# Substitutions in a nanobody against ribosomal protein bS6

The starting design was a 112-residue nanobody seated against the strands and adjoining loops of small ribosomal subunit protein bS6 from Ignavibacteria. All structures and outcomes here were computed, not measured in an assay.

Target: MRRNNYESGVIINATLDDTQIDTIVAKFKELIASNGGDLKNTDLWGRKRLAYIIQKQKVGYYVFFRFEAPSEFILKLERMYKLDENILRFLTLKLDKYALGELEKQTANQALKAEPILETVIAETPEIPETPAAANGDVKEDDK

Starting nanobody: EVQLVESGGGLVQAGGSLRLSCVASGIDLSKHVMAWYRQPPGNERDWVATIIGSFLDYADSVKGRFTVSRDNAKNTLYLQMNSLEPEDTATYYCWDTDNDIWGQGTLVTVSS

Structure prediction before any mutation:
Amino acid sequence: MRRNNYESGVIINATLDDTQIDTIVAKFKELIASNGGDLKNTDLWGRKRLAYIIQKQKVGYYVFFRFEAPSEFILKLERMYKLDENILRFLTLKLDKYALGELEKQTANQALKAEPILETVIAETPEIPETPAAANGDVKEDDK
Amino acid sequence: EVQLVESGGGLVQAGGSLRLSCVASGIDLSKHVMAWYRQPPGNERDWVATIIGSFLDYADSVKGRFTVSRDNAKNTLYLQMNSLEPEDTATYYCWDTDNDIWGQGTLVTVSS
Repeated sequence: MRRNNYESGVIINATLDDTQIDTIVAKFKELIASNGGDLKNTDLWGRKRLAYIIQKQKVGYYVFFRFEAPSEFILKLERMYKLDENILRFLTLKLDKYALGELEKQTANQALKAEPILETVIAETPEIPETPAAANGDVKEDDK
Repeated sequence: EVQLVESGGGLVQAGGSLRLSCVASGIDLSKHVMAWYRQPPGNERDWVATIIGSFLDYADSVKGRFTVSRDNAKNTLYLQMNSLEPEDTATYYCWDTDNDIWGQGTLVTVSS
């Protein structure tokens, strides 16, 4: 069974409280471990404004899992993401030797030079992205 | 002071390619949710692509043709645009959603 290094990014429904989010994160950490995965890092970026509206939400909770796992597990992982209605979007990347070298340096969080692999994202955006008109340079619109 | 400066726009024939740059100062791009938007003439701004960490997302209209990337050493965001069509004609903006800061935009014109 071929093992590869992956980084899997997830956007969790940010309307959940921190305890609920921690439970979801723990669920996927356990899913990785119980399926032969070797979890290397969990990076919680927290709540951030989304660059466009996803499922009527303007804020999401970003989590990145970095792990080594059998290649067959990725289909199961992404199926489990799709089944969880609190997972708004996800993207799993296979890391090649160059990308791993950059991550191991740690020194710069250097640009992600891992080329997007053909099958990177299957999540859909059911709505047209919100235009940035409100942010269009004039958010300093007259307070008075 | 946070600033974003786009460059790389210009006139290109249909089927051609351009690479846009967005140079940031005052922030570490690699830790922010960054996006590319475009505003076609006479229309509203449309989302093009998002990058946060390793997370990449693209509008359906540009998937397979456009690639967003980042060079952390230069604190620069890129948009590689291939197989350009006249419908890609727009002013392209980068957006730092964390600080709600936009660049001033760079014009791309695709001629048939």

Numbering is sequential along each chain, not by an antibody scheme. In the binder's CDR2, F55 lay against target G9, I11, F64, R89, F90 and L91, flanked by polar contacts from binder S54 and D57. CDR3 met the target stretch from K48 to A51, while framework residues Y37 and W47 touched target A51 and Y52, respectively. Each trial modified the best design so far, called the parent.

## Trial 1: S54N + D100F

Judged against the parent, S54N + D100F was predicted to confer greatly diminished binding. Binder S54 had hydrogen-bonded to target E7, and D100 had formed a salt bridge with target R49. The variant could not be placed reliably. Losing the charge pair was a plausible cause, although neither substitution was isolated. The parent was kept.

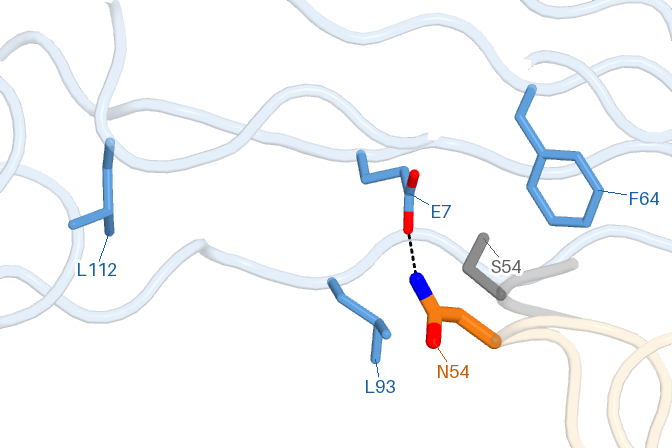
S54N near target E7, F64 and L93, with the old side chain gray, the new one orange and target residues blue. In every panel, a dashed line is a polar contact in that particular model; the discussion ignores those that don't recur across predictions.

## Trial 2: S30R + F55R

Applied to the parent, S30R + F55R strongly disfavored predicted binding. Binder S30 had only grazed target W45, whereas F55 had covered a largely hydrophobic patch. No dependable pose emerged, and the pair was dropped. Arginine probably suited that patch poorly, especially beside the positive target R89.

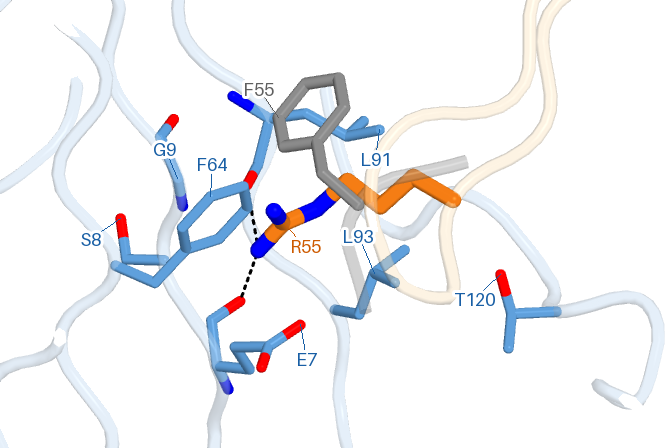
F55R among target E7, G9, F64 and L91.

## Trial 3: L56T + D57K

Predicted affinity following L56T + D57K turned out far lower. Binder L56 had scarcely reached target L91, but D57 had made a hydrogen bond to target Y52 and a salt bridge to target R89. The new geometry was uncertain, though charge reversal likely replaced attraction with repulsion. Neither substitution was kept.

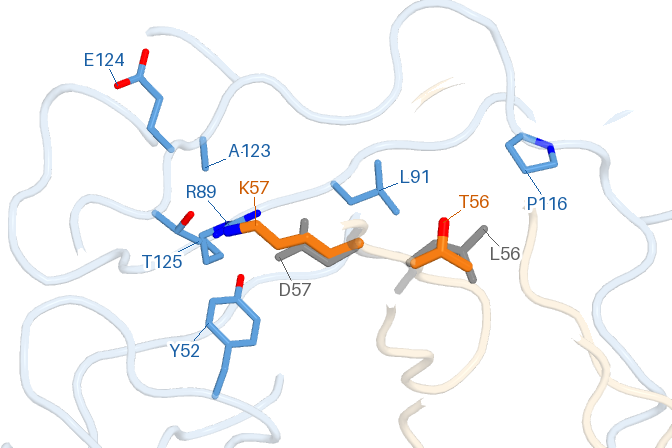
L56T + D57K laid onto the parent's pose, near target Y52, R89 and L91.

## Trial 4: H32P

Compared with the parent, H32P conferred improved binding in the prediction. The CDR1 histidine had brushed target W45; proline made no stable contact, and the pose shifted. Contacts did not explain the gain, though a changed loop shape might. H32P was carried forward.

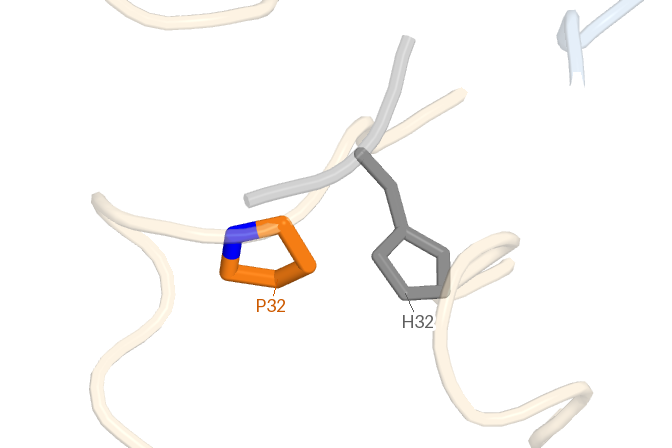
H32P, with no target residue close enough to be drawn.

## Trial 5: T97L

Introduced into the parent, T97L strongly disfavored modelled binding. In CDR3, T97 had made a backbone hydrogen bond with target R49 and rested against target A51. Leucine left no trustworthy pose, perhaps because it was too long for so close an approach. Threonine stayed.

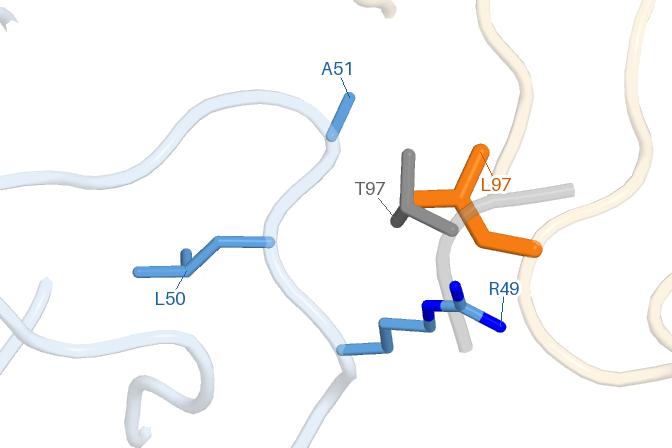
T97L beside target R49, L50 and A51.

## Trial 6: G53R + S54T

Computed affinity following G53R + S54T came out higher. Binder G53 had hardly touched target W45. In a different pose, R53 formed salt bridges with target E7 and D43 and lay against target D43, W45 and F64. Binder T54 retained the hydrogen bond to target E7 and added packing against it and target L93. Arginine's long stem and charged tip appeared well matched to this aromatic and acidic surface, but the gain belonged to the pair. Both entered the parent.

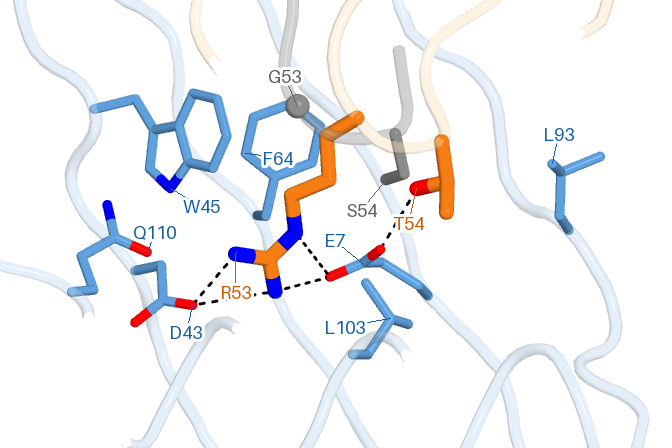
G53R + S54T with target E7, D43, W45, F64 and L93.

## Trial 7: Y58W

Judged against the parent, Y58W conferred essentially no change in predicted binding. Binder Y58 had marginal contact with target N136, and tryptophan found no lasting partner as the pose shifted. The position seemed peripheral, and tyrosine was retained.

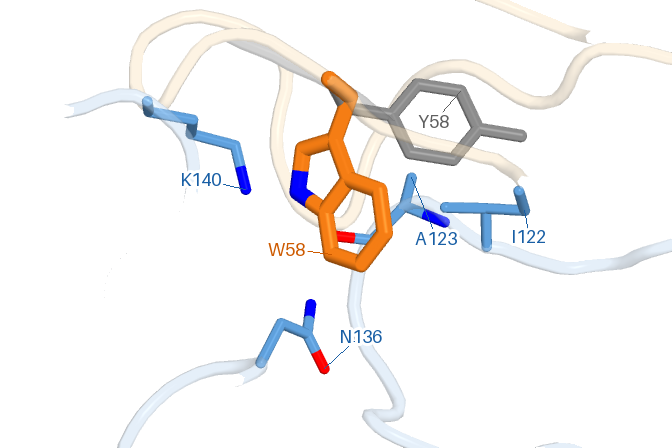
Y58W near target I122, N136 and K140, with the parent laid onto the new pose.

## Trial 8: T50R + T54R

Applied to the parent, T50R + T54R was predicted to disfavor binding sharply. Binder T50 had rested on target A51, while T54 had engaged target E7 and L93. The variant had no reliable placement and was discarded. Two long, charged side chains may have crowded sites that accommodated threonine.

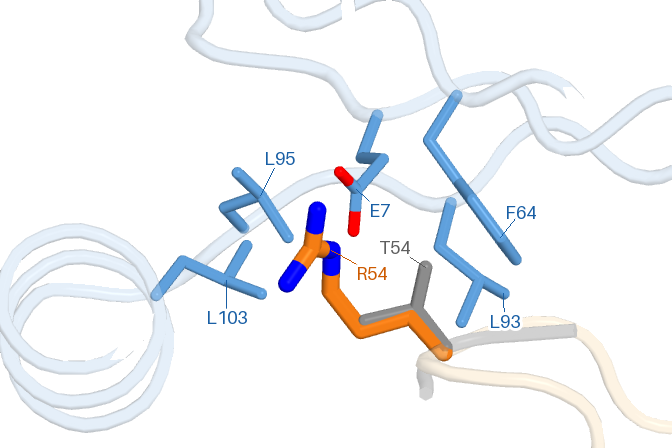
T54R laid onto the parent's pose, near target E7, F64 and L93.

## Trial 9: T97L + D98L

Expected affinity following T97L + D98L turned out much lower. In this parent, T97 only skimmed target R49 and A51, and D98 formed a salt bridge with target K48. No convincing complex was obtained, and the parent stood. Because T97L alone had harmed an earlier parent, the loss could not be assigned to the missing salt bridge.

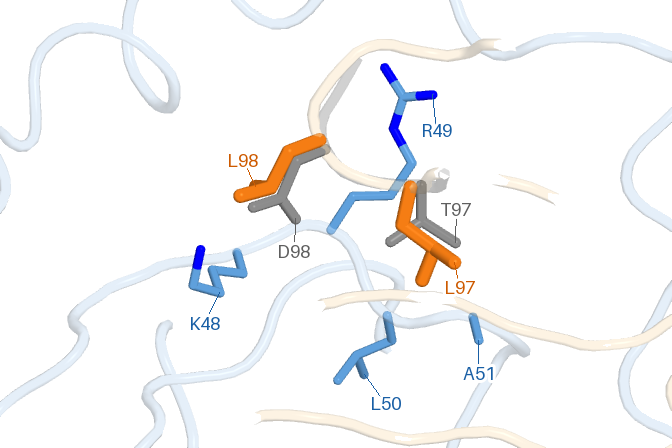
T97L + D98L laid onto the parent's pose, beside target K48 through A51.

## Trial 10: L56W + D57A

Relative to the parent, L56W + D57A conferred greatly diminished computed binding. Binder L56 had by now settled against target L91, and D57 still engaged target Y52 and R89. The variant's pose was unresolved. Alanine could not supply aspartate's polar contacts, and tryptophan may have been too bulky. Both were set aside.

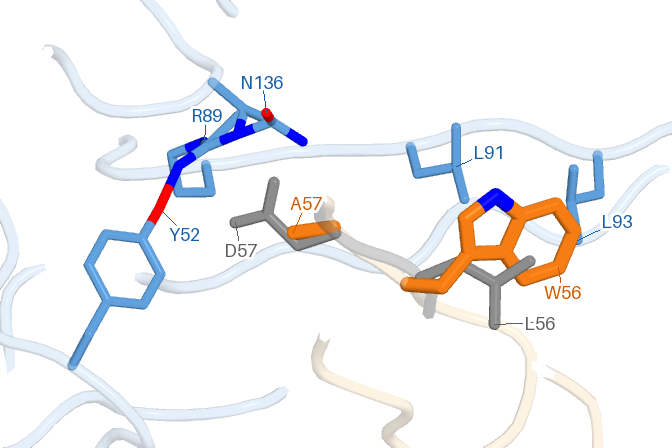
L56W + D57A laid onto the parent's pose, near target Y52, R89 and L91.

## Trial 11: V33M

Made in the parent, V33M strongly disfavored predicted binding. Binder V33 had contacted target K48 and Y62. Methionine kept both and added target L50, but the pose shifted and binder T54 lost its packing against target E7. The longer side chain may have gained a local contact at the expense of overall fit. Valine remained.

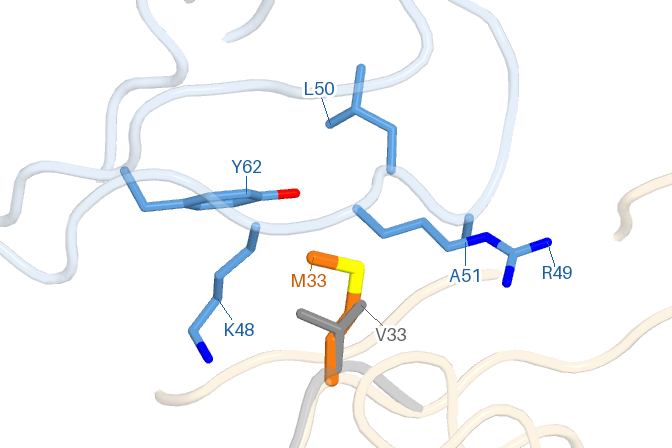
V33M near target K48, L50 and Y62, with the parent laid onto the new pose.

## Trial 12: P32I + T97V

Modelled affinity following P32I + T97V turned out higher. Binder P32 had lightly touched target K48, and I32 had no persistent contact. With a shift in pose, binder V97 packed against target R49 and A51, which threonine had only skimmed. Valine, similar to threonine in size but nonpolar, plausibly fitted where leucine had not, although I32 may have contributed indirectly. Both were carried forward.

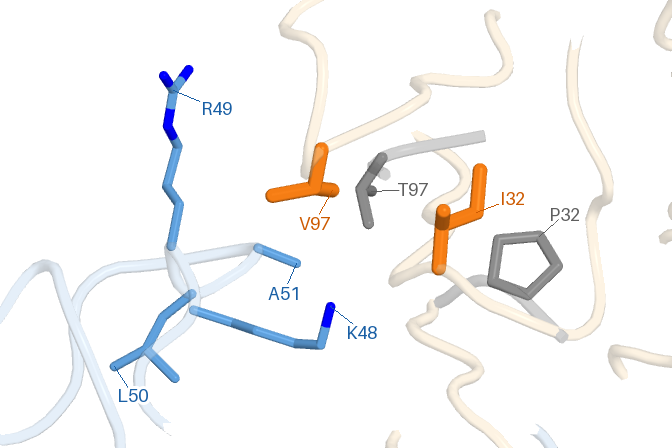
P32I + T97V with target K48 through A51.

## Trial 13: T54S + L56I

Judged against the parent, T54S + L56I was predicted to confer diminished binding. Serine preserved the hydrogen bond to target E7 but not the packing, and isoleucine barely reached target L91, which leucine had rested on. As the pose shifted, packing was also lost between binder V33 and target Y62, and between binder D57 and target Y52. Two conservative changes apparently loosened the wider interface, and neither was kept.

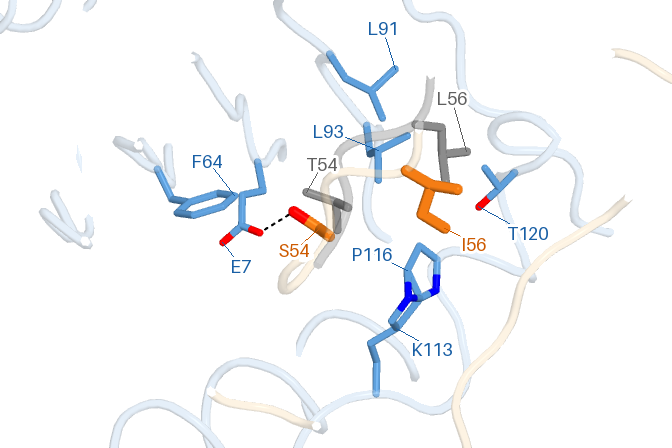
T54S + L56I near target E7, F64, L91 and L93.

## Trial 14: I51F + T54S

Applied to the parent, I51F + T54S heavily disfavored computed binding. Neither side chain at binder position 51 steadily contacted the target, and S54 kept the contacts with target E7 while adding target L93. The shifted pose brought binder N72 against target E115 and P116, but binder V33 and I52 lost target K48, and F55 lost target F64. Phenylalanine may have distorted CDR2 from within. The parent was retained.

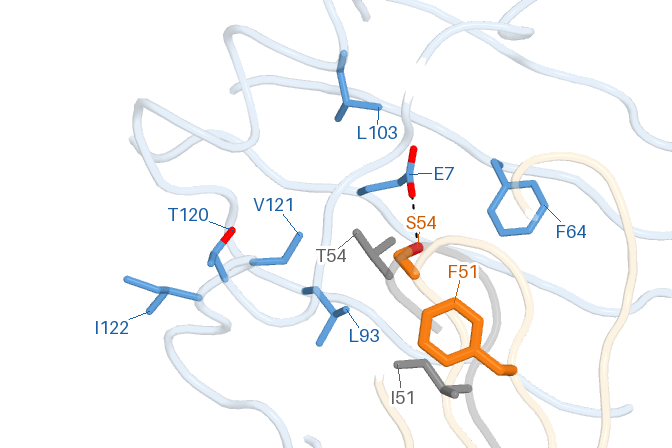
I51F + T54S with target E7, F64 and L93.

## Trial 15: T54M

Predicted affinity following T54M came out lower. Threonine had hydrogen-bonded to and packed against target E7; methionine instead met target L95 and L103 in a different pose. The new hydrophobic contacts apparently did not compensate for the lost hydroxyl, and threonine stayed.

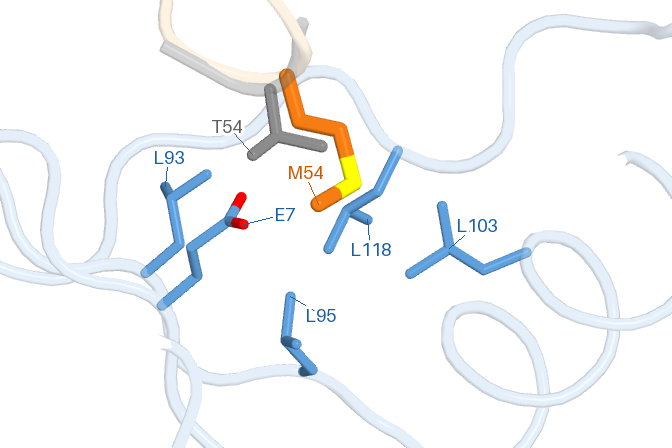
T54M near target E7, L95 and L103, with the parent laid onto the new pose.

## The final design: H32I + G53R + S54T + T97V

The best design arose in trial 12. Its predicted binding was far better than that of the starting nanobody, and its interface was modelled with confidence.

Final nanobody: EVQLVESGGGLVQAGGSLRLSCVASGIDLSKIVMAWYRQPPGNERDWVATIIRTFLDYADSVKGRFTVSRDNAKNTLYLQMNSLEPEDTATYYCWDVDNDIWGQGTLVTVSS

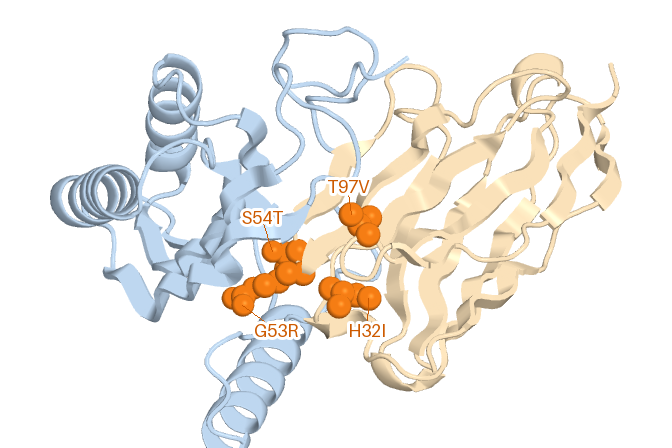
The final complex, with the target pale blue, the binder pale orange and the side chains that differ from the start as orange spheres.

The predictions favored a binder anchored by CDR2: aromatic F55 on the hydrophobic patch around target I11, F64 and L91, L56 alongside, and acidic D57 facing target Y52 and R89. They also favored R53 reaching target E7 and D43, paired with the small, hydroxyl-bearing T54. Along target K48 to A51, the preferred design used compact side chains at binder positions 33, 50 and 97, with acidic D98 and D100 opposite target K48 and R49. Many of these preferences rested on paired substitutions and so remained inferences.

The clearest changes to avoid were longer side chains at binder positions 33, 54 and 97, each disfavored on its own. Variants that put charge at 55, added bulk at 50 or 51, or removed an acid at 57, 98 or 100 also fared poorly, though always alongside another substitution.